Student: The target is the host attachment protein from Rhodobacterales.

Its sequence is: MKPTVTWVLLADTQSARIVMNTGPGKGFEGVAGKEFKAPPAAEFADIQGRGHSRQGPGRSAMQGTDPKVRATEIFAKTIADDLERSATKGAFDRLVLVAGPKMLSALRDALPKPVRDRVLSEVAKDLTKVRLEDLPDHLGEVLAA

The starting minibinder is: SGLLIEEILRTVEEKGFFPRAKIDDFVELASRLLGITNNEASQVFAQGKIMFLYAKVEGLSAKKAVKAGLKMVKKALEEVLKANQ

Tutor: Every gain, loss or lack of change described here, like every structure, is computed rather than measured.

Student: What does the binder mutation I50M do in the first round?

Tutor: I50, on the binder's third helix, rests against target P39, F44, I74, F75 and T78. The swap is predicted to be harmless but brings no gain, so isoleucine stays. Methionine keeps those neighbours except F44, and binder Q47 gains hydrogen bonds to the target backbone, which may even things out.

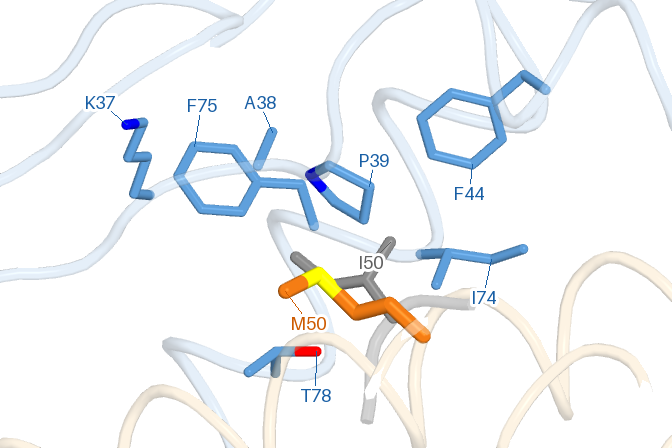
I50M, with the old side chain in gray, the new one in orange and target residues, including P39, F44, I74 and F75, in blue. Only one of the repeated predictions is pictured each time, with dashes for its possible hydrogen bonds; a bond that most other predictions lack is treated as absent in the text.

Student: What about N38P?

Tutor: Binder N38, early in the third helix, only grazes target G33. The modelled interaction gets stronger, and N38P joins the best design so far. Proline just brushes target A32 and G33, so contacts hardly explain the gain. Its rigid ring may steady the start of the helix.

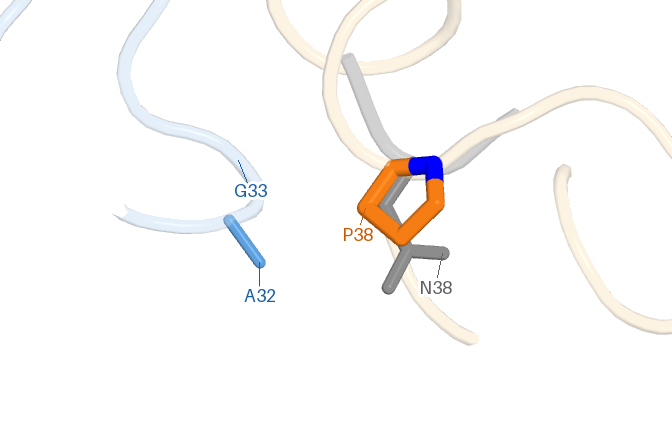
N38P beside target A32 and G33.

Student: And S42H, a turn further along?

Tutor: Binder S42 lies against target G33 and hydrogen bonds to the backbone of G33 and E35. Histidine is predicted to be harmful, so serine stays. The new residue keeps those bonds and reaches target F36 and D82, but binder Q43 loses its backbone hydrogen bond with target E35. The bulkier ring probably pushes the backbones apart.

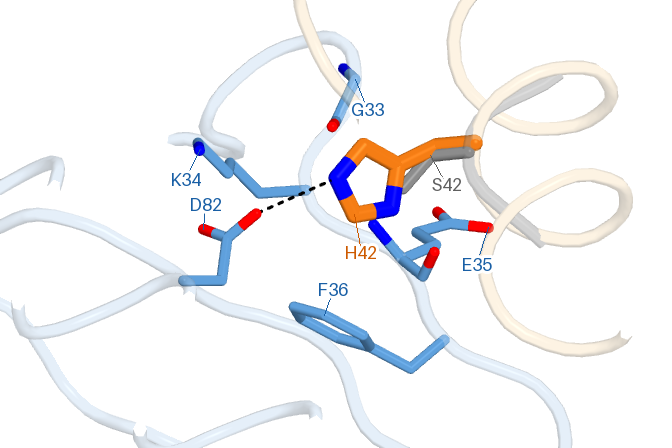
S42H with target G33, E35, F36 and D82.

Student: How does I50F fare?

Tutor: Isoleucine still occupies the largely nonpolar target patch around P39, F44, I74 and F75. This mutation is predicted to be helpful and is carried forward with N38P. Phenylalanine gives up target T78 but adds A38 and A71, suggesting that a broad ring fills the patch better. Elsewhere, binder I23 meets target F36, and binder D24 and D25 form salt bridges with target R85.

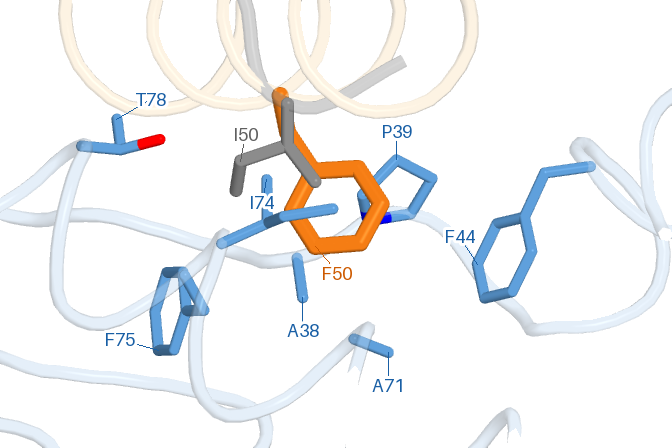
I50F among target A38, P39, F44, A71, I74 and F75.

Student: What happens with E58G?

Tutor: Binder E58, late in the third helix, leans on target I47, hydrogen bonds to the G49 backbone and forms a salt bridge with R70. The modelled interaction gets much weaker. Glycine only skims target Q63 and R70. Losing the side chain probably removes an anchor, and glycine may also loosen the helix.

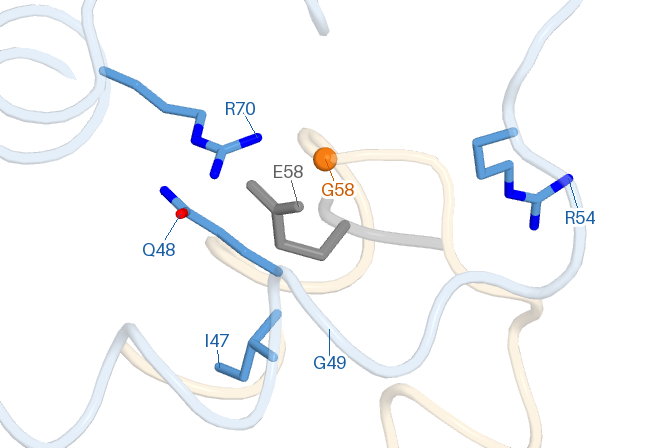
E58G near target I47, G49 and R70.

Student: And E58Q at the same position?

Tutor: The starting point is again glutamate, touching target I47, G49 and R70. Glutamine is predicted to be very harmful too, so E58 stays. It preserves the I47 contact but loses the salt bridge and the backbone hydrogen bond. Since the two side chains are similar in size, the negative charge seems to be what matters.

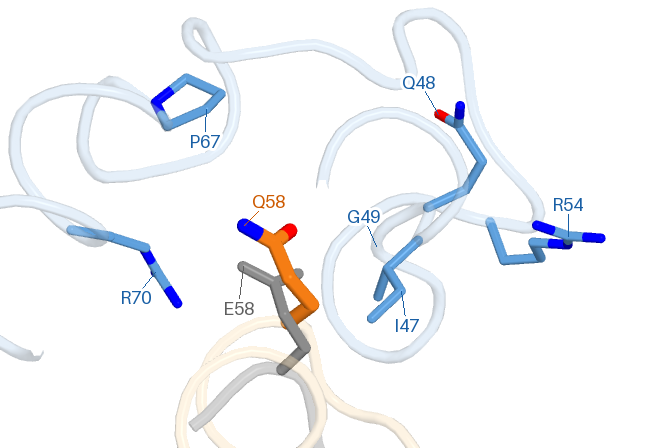
E58Q with target I47, G49, P67 and R70.

Student: What does D25H do?

Tutor: D25, on the binder's second helix, pairs with target R85. The result is a much weaker modelled interaction, and the mutation is dropped. Histidine finds no lasting partner, while binder K22 and D24 lose R85 and binder I23 loses target F36. Negative charge here probably helps hold this whole stretch against the target.

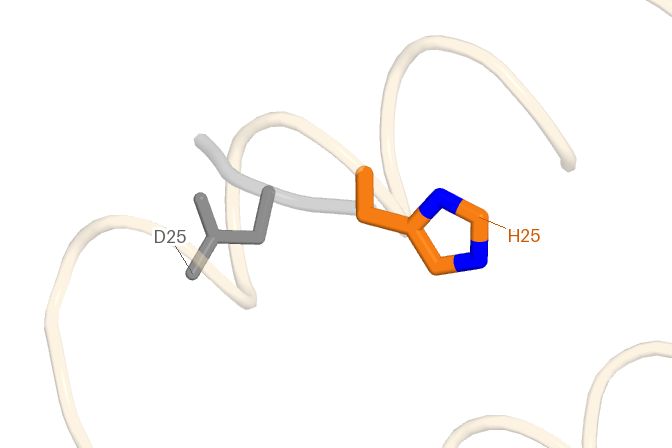
D25H, with the old binder laid onto the new pose and no target residue close enough to draw.

Student: What comes of F50Y?

Tutor: Binder F50 nestles among target A38, P39, F44, A71, I74 and F75. Tyrosine is predicted to be very harmful, so phenylalanine remains. The binder can no longer be placed reliably, leaving no new contacts to interpret. One possibility is that the added hydroxyl finds neither room nor a partner in this greasy patch.

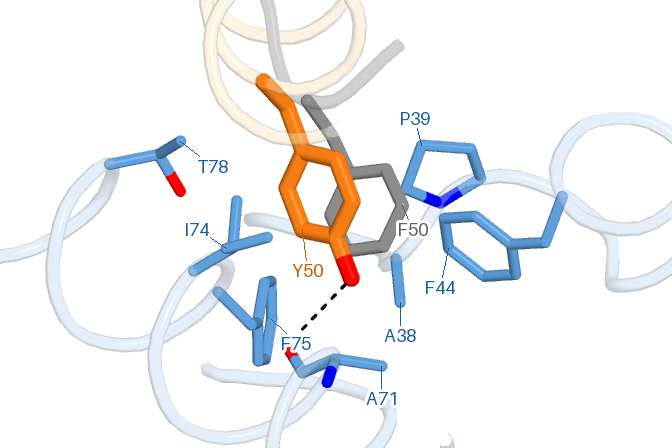
F50Y with target P39, F44, A71, I74 and F75.

Student: How about D24A?

Tutor: Binder D24, in the second helix, forms salt bridges with target R85 and K89. The modelled interaction is about unchanged, and the best design so far keeps D24. Alanine has only glancing contact with target K34 and K89. These bridges appear dispensable, perhaps because binder D25 still pairs with R85.

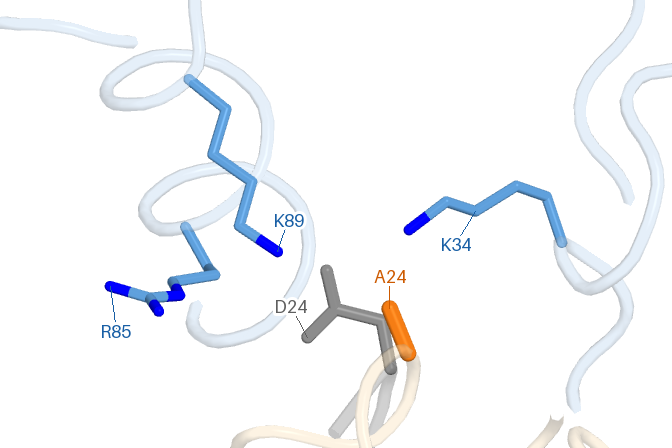
D24A near target K34, R85 and K89.

Student: And the round with Q43M?

Tutor: Binder Q43, in the third helix, lies along target strand residues E35, F36 and K37, hydrogen bonding to E35 through both backbone and side chain. Methionine is predicted to be harmless, though it is not adopted. It retains the packing and the backbone bond, which suggests that the glutamine's amide contributes little.

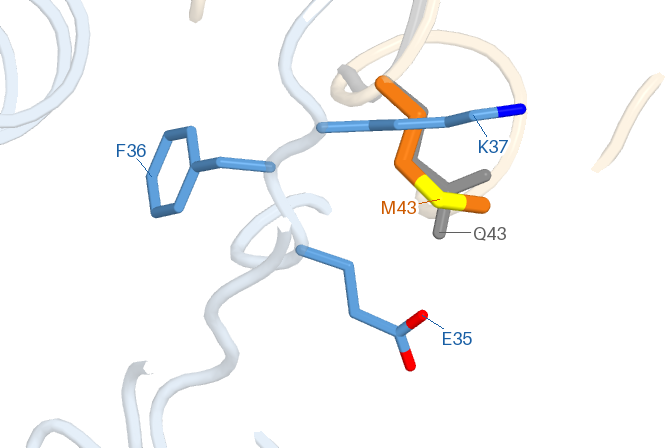
Q43M along target E35, F36 and K37.

Student: What is the effect of I23W?

Tutor: Binder I23, in the second helix, touches target F36. With tryptophan, the modelled interaction becomes far weaker, so I23 is retained. The new ring lies against target R85 instead, and binder K22, D24 and D25 all lose that arginine. It is probably too large for the spot by F36 and disrupts the nearby charge pairs.

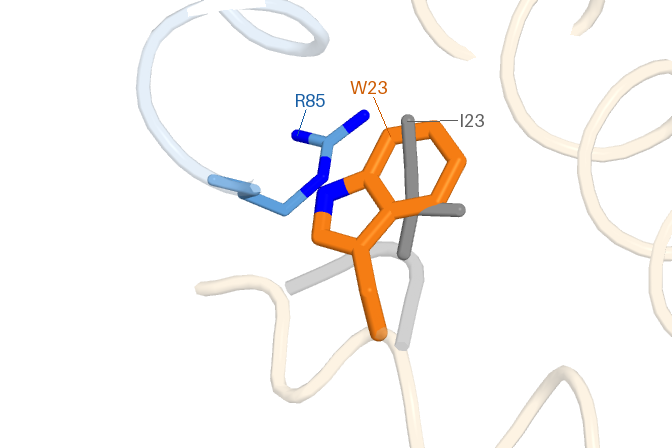
I23W beside target R85, with the old binder laid onto the new pose.

Student: Where does F50L lead?

Tutor: The binder's F50 ring spans the target patch from A38 and P39 to F44, A71, I74 and F75. Leucine is predicted to be very harmful and is set aside. It picks up target T78 but loses A38, F44 and A71, and contacts around binder I23 slip as well. Being hydrophobic seems insufficient without the ring's reach and shape.

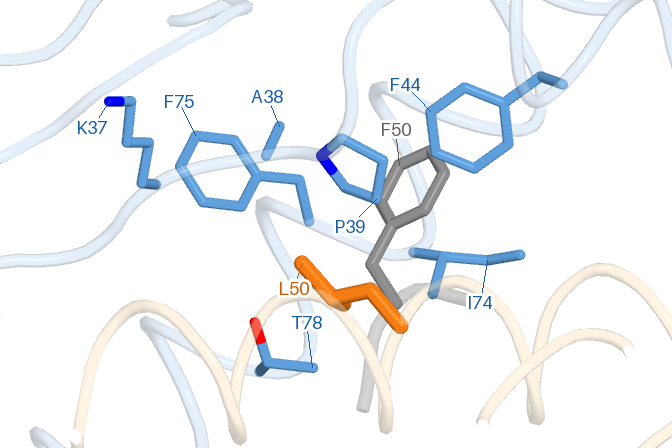
F50L among target P39, F44, I74, F75 and T78.

Student: What about Q47R?

Tutor: Binder Q47, midway along the third helix, rests on target K37 and P39. The modelled interaction gets far weaker, so glutamine stays. No dependable arrangement of the complex emerges, making any explanation tentative. A long, positive arginine might crowd the site or be repelled by target K37.

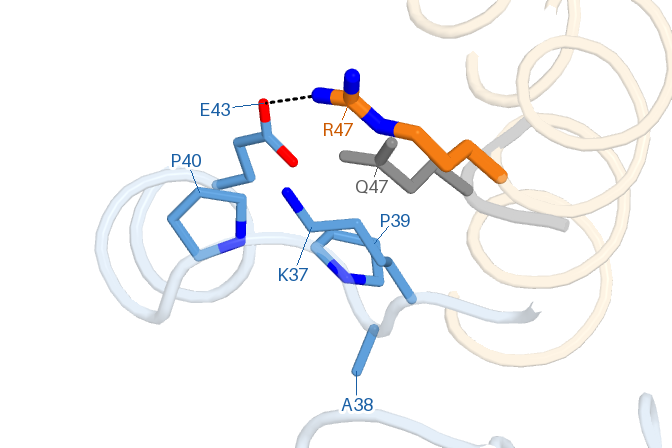
Q47R with target K37, A38, P39 and E43.

Student: How does K22D turn out?

Tutor: K22, in a binder loop, lies against target R85, placing like charges together. Reversing the charge is predicted to be helpful, and K22D joins N38P and I50F in the best design so far. Aspartate forms a salt bridge with R85, taking over from binder D24 and D25. Binder D24 now pairs with target K34, and binder A21 meets target D81. Turning repulsion into attraction probably explains the gain, even though binder R20 comes near R85.

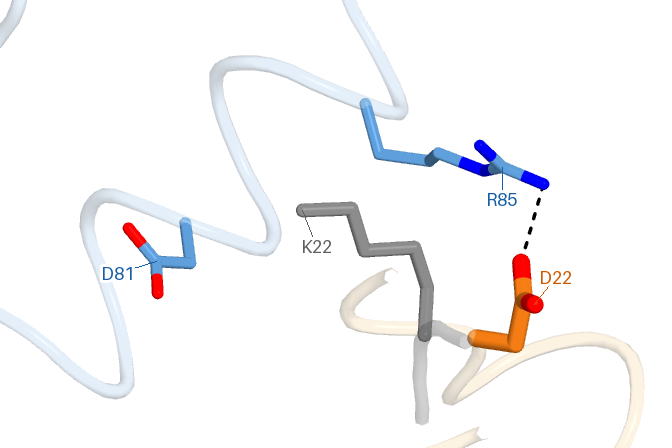
K22D beside target D81 and R85.

Student: And V27T?

Tutor: Binder V27, in the second helix, scarcely reaches target G33. The modelled interaction holds steady, and valine is kept. Threonine makes no consistent target contact, so the position is probably too peripheral for this small change to matter.

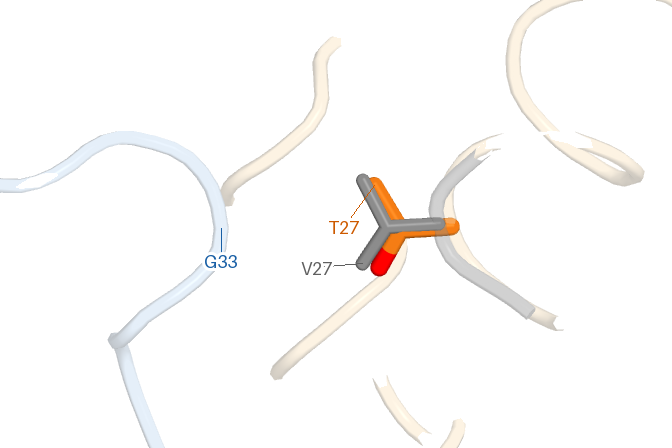
V27T near target G33.

Student: What does F50W do?

Tutor: Binder F50 still contacts target A38, P39, F44, A71, I74 and F75. Tryptophan is predicted to be harmless, with no advantage that would displace F50. It keeps all of these but A38 and hydrogen bonds to the A71 backbone. The patch seems to accept a larger ring whose polar group finds a partner, as tyrosine's hydroxyl may be unable to do.

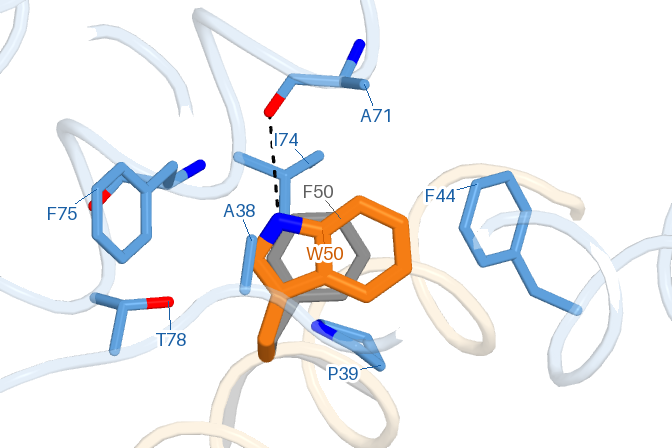
F50W among target P39, F44, A71, I74 and F75.

Student: What happens with Q43W?

Tutor: Binder Q43 now lies against target E35 and K37, with its hydrogen bonds to E35 intact. The modelled interaction is about as strong as before, so Q43 remains. Tryptophan touches the same residues and still hydrogen bonds to E35, though the bond between backbones goes. Together with Q43M, this suggests a tolerant position, and that losing this bond may not fully explain S42H.

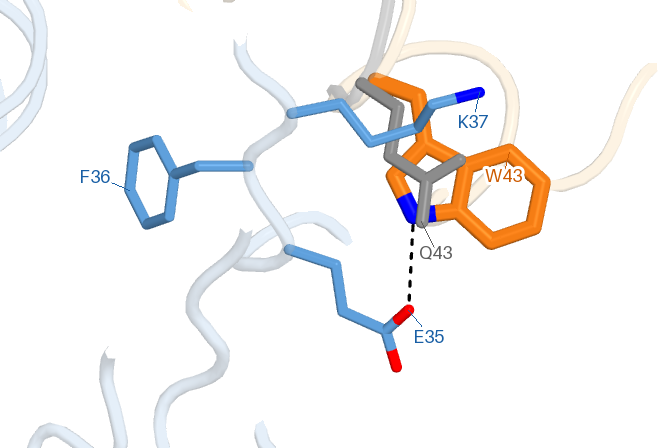
Q43W along target E35, F36 and K37.

Student: And M72H?

Tutor: M72, on the binder's fourth helix, touches target E43. The mutation is predicted to be harmless but is not carried forward. Histidine makes the same contact, so either side chain appears to serve.

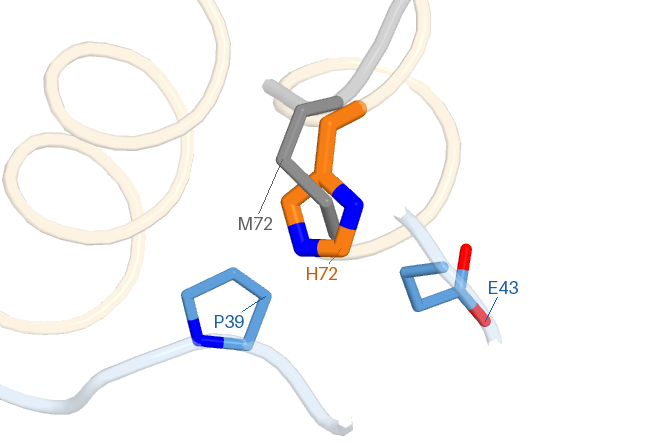
M72H near target P39 and E43.

Student: Which design is best overall?

Tutor: It is the one carrying N38P/I50F/K22D. Its modelled interaction is much stronger than the starting design's, and its interface is predicted with confidence.

Its sequence is: SGLLIEEILRTVEEKGFFPRADIDDFVELASRLLGITPNEASQVFAQGKFMFLYAKVEGLSAKKAVKAGLKMVKKALEEVLKANQ

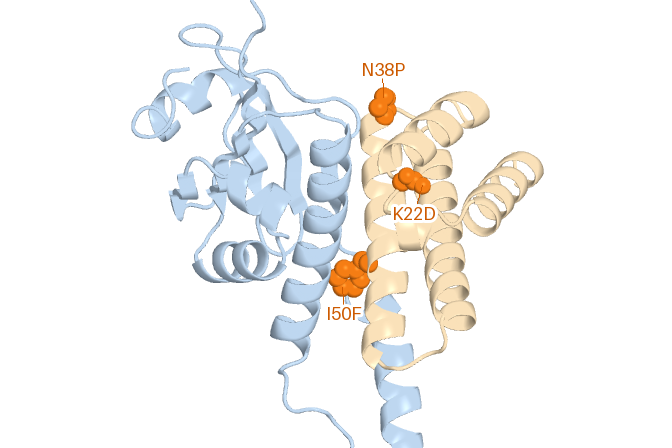
The whole final complex, with the target in pale blue, the binder in pale orange and the N38P/I50F/K22D side chains as orange spheres.

Student: So what does this target want from a binder?

Tutor: The predictions favor an interface built on the binder's third helix, with phenylalanine or tryptophan at position 50 filling the target patch around P39, F44, A71, I74 and F75. Binder M51, L53, Y54 and V57 extend that packing, though no round tests them. Earlier in the helix, they favor proline at 38 and a small serine at 42.

They also favor acidic side chains facing the target's arginines: glutamate at binder position 58 for R70, and aspartate at 22 for R85, with isoleucine at 23 against target F36. Binder positions 24, 27, 43 and 72 tolerate the replacements tried.

The binder changes they disfavor are removing the charge at 58 or, at least while K22 is present, at 25, putting bulky rings at 23 or 42, placing arginine at 47, and exchanging F50 for leucine or tyrosine.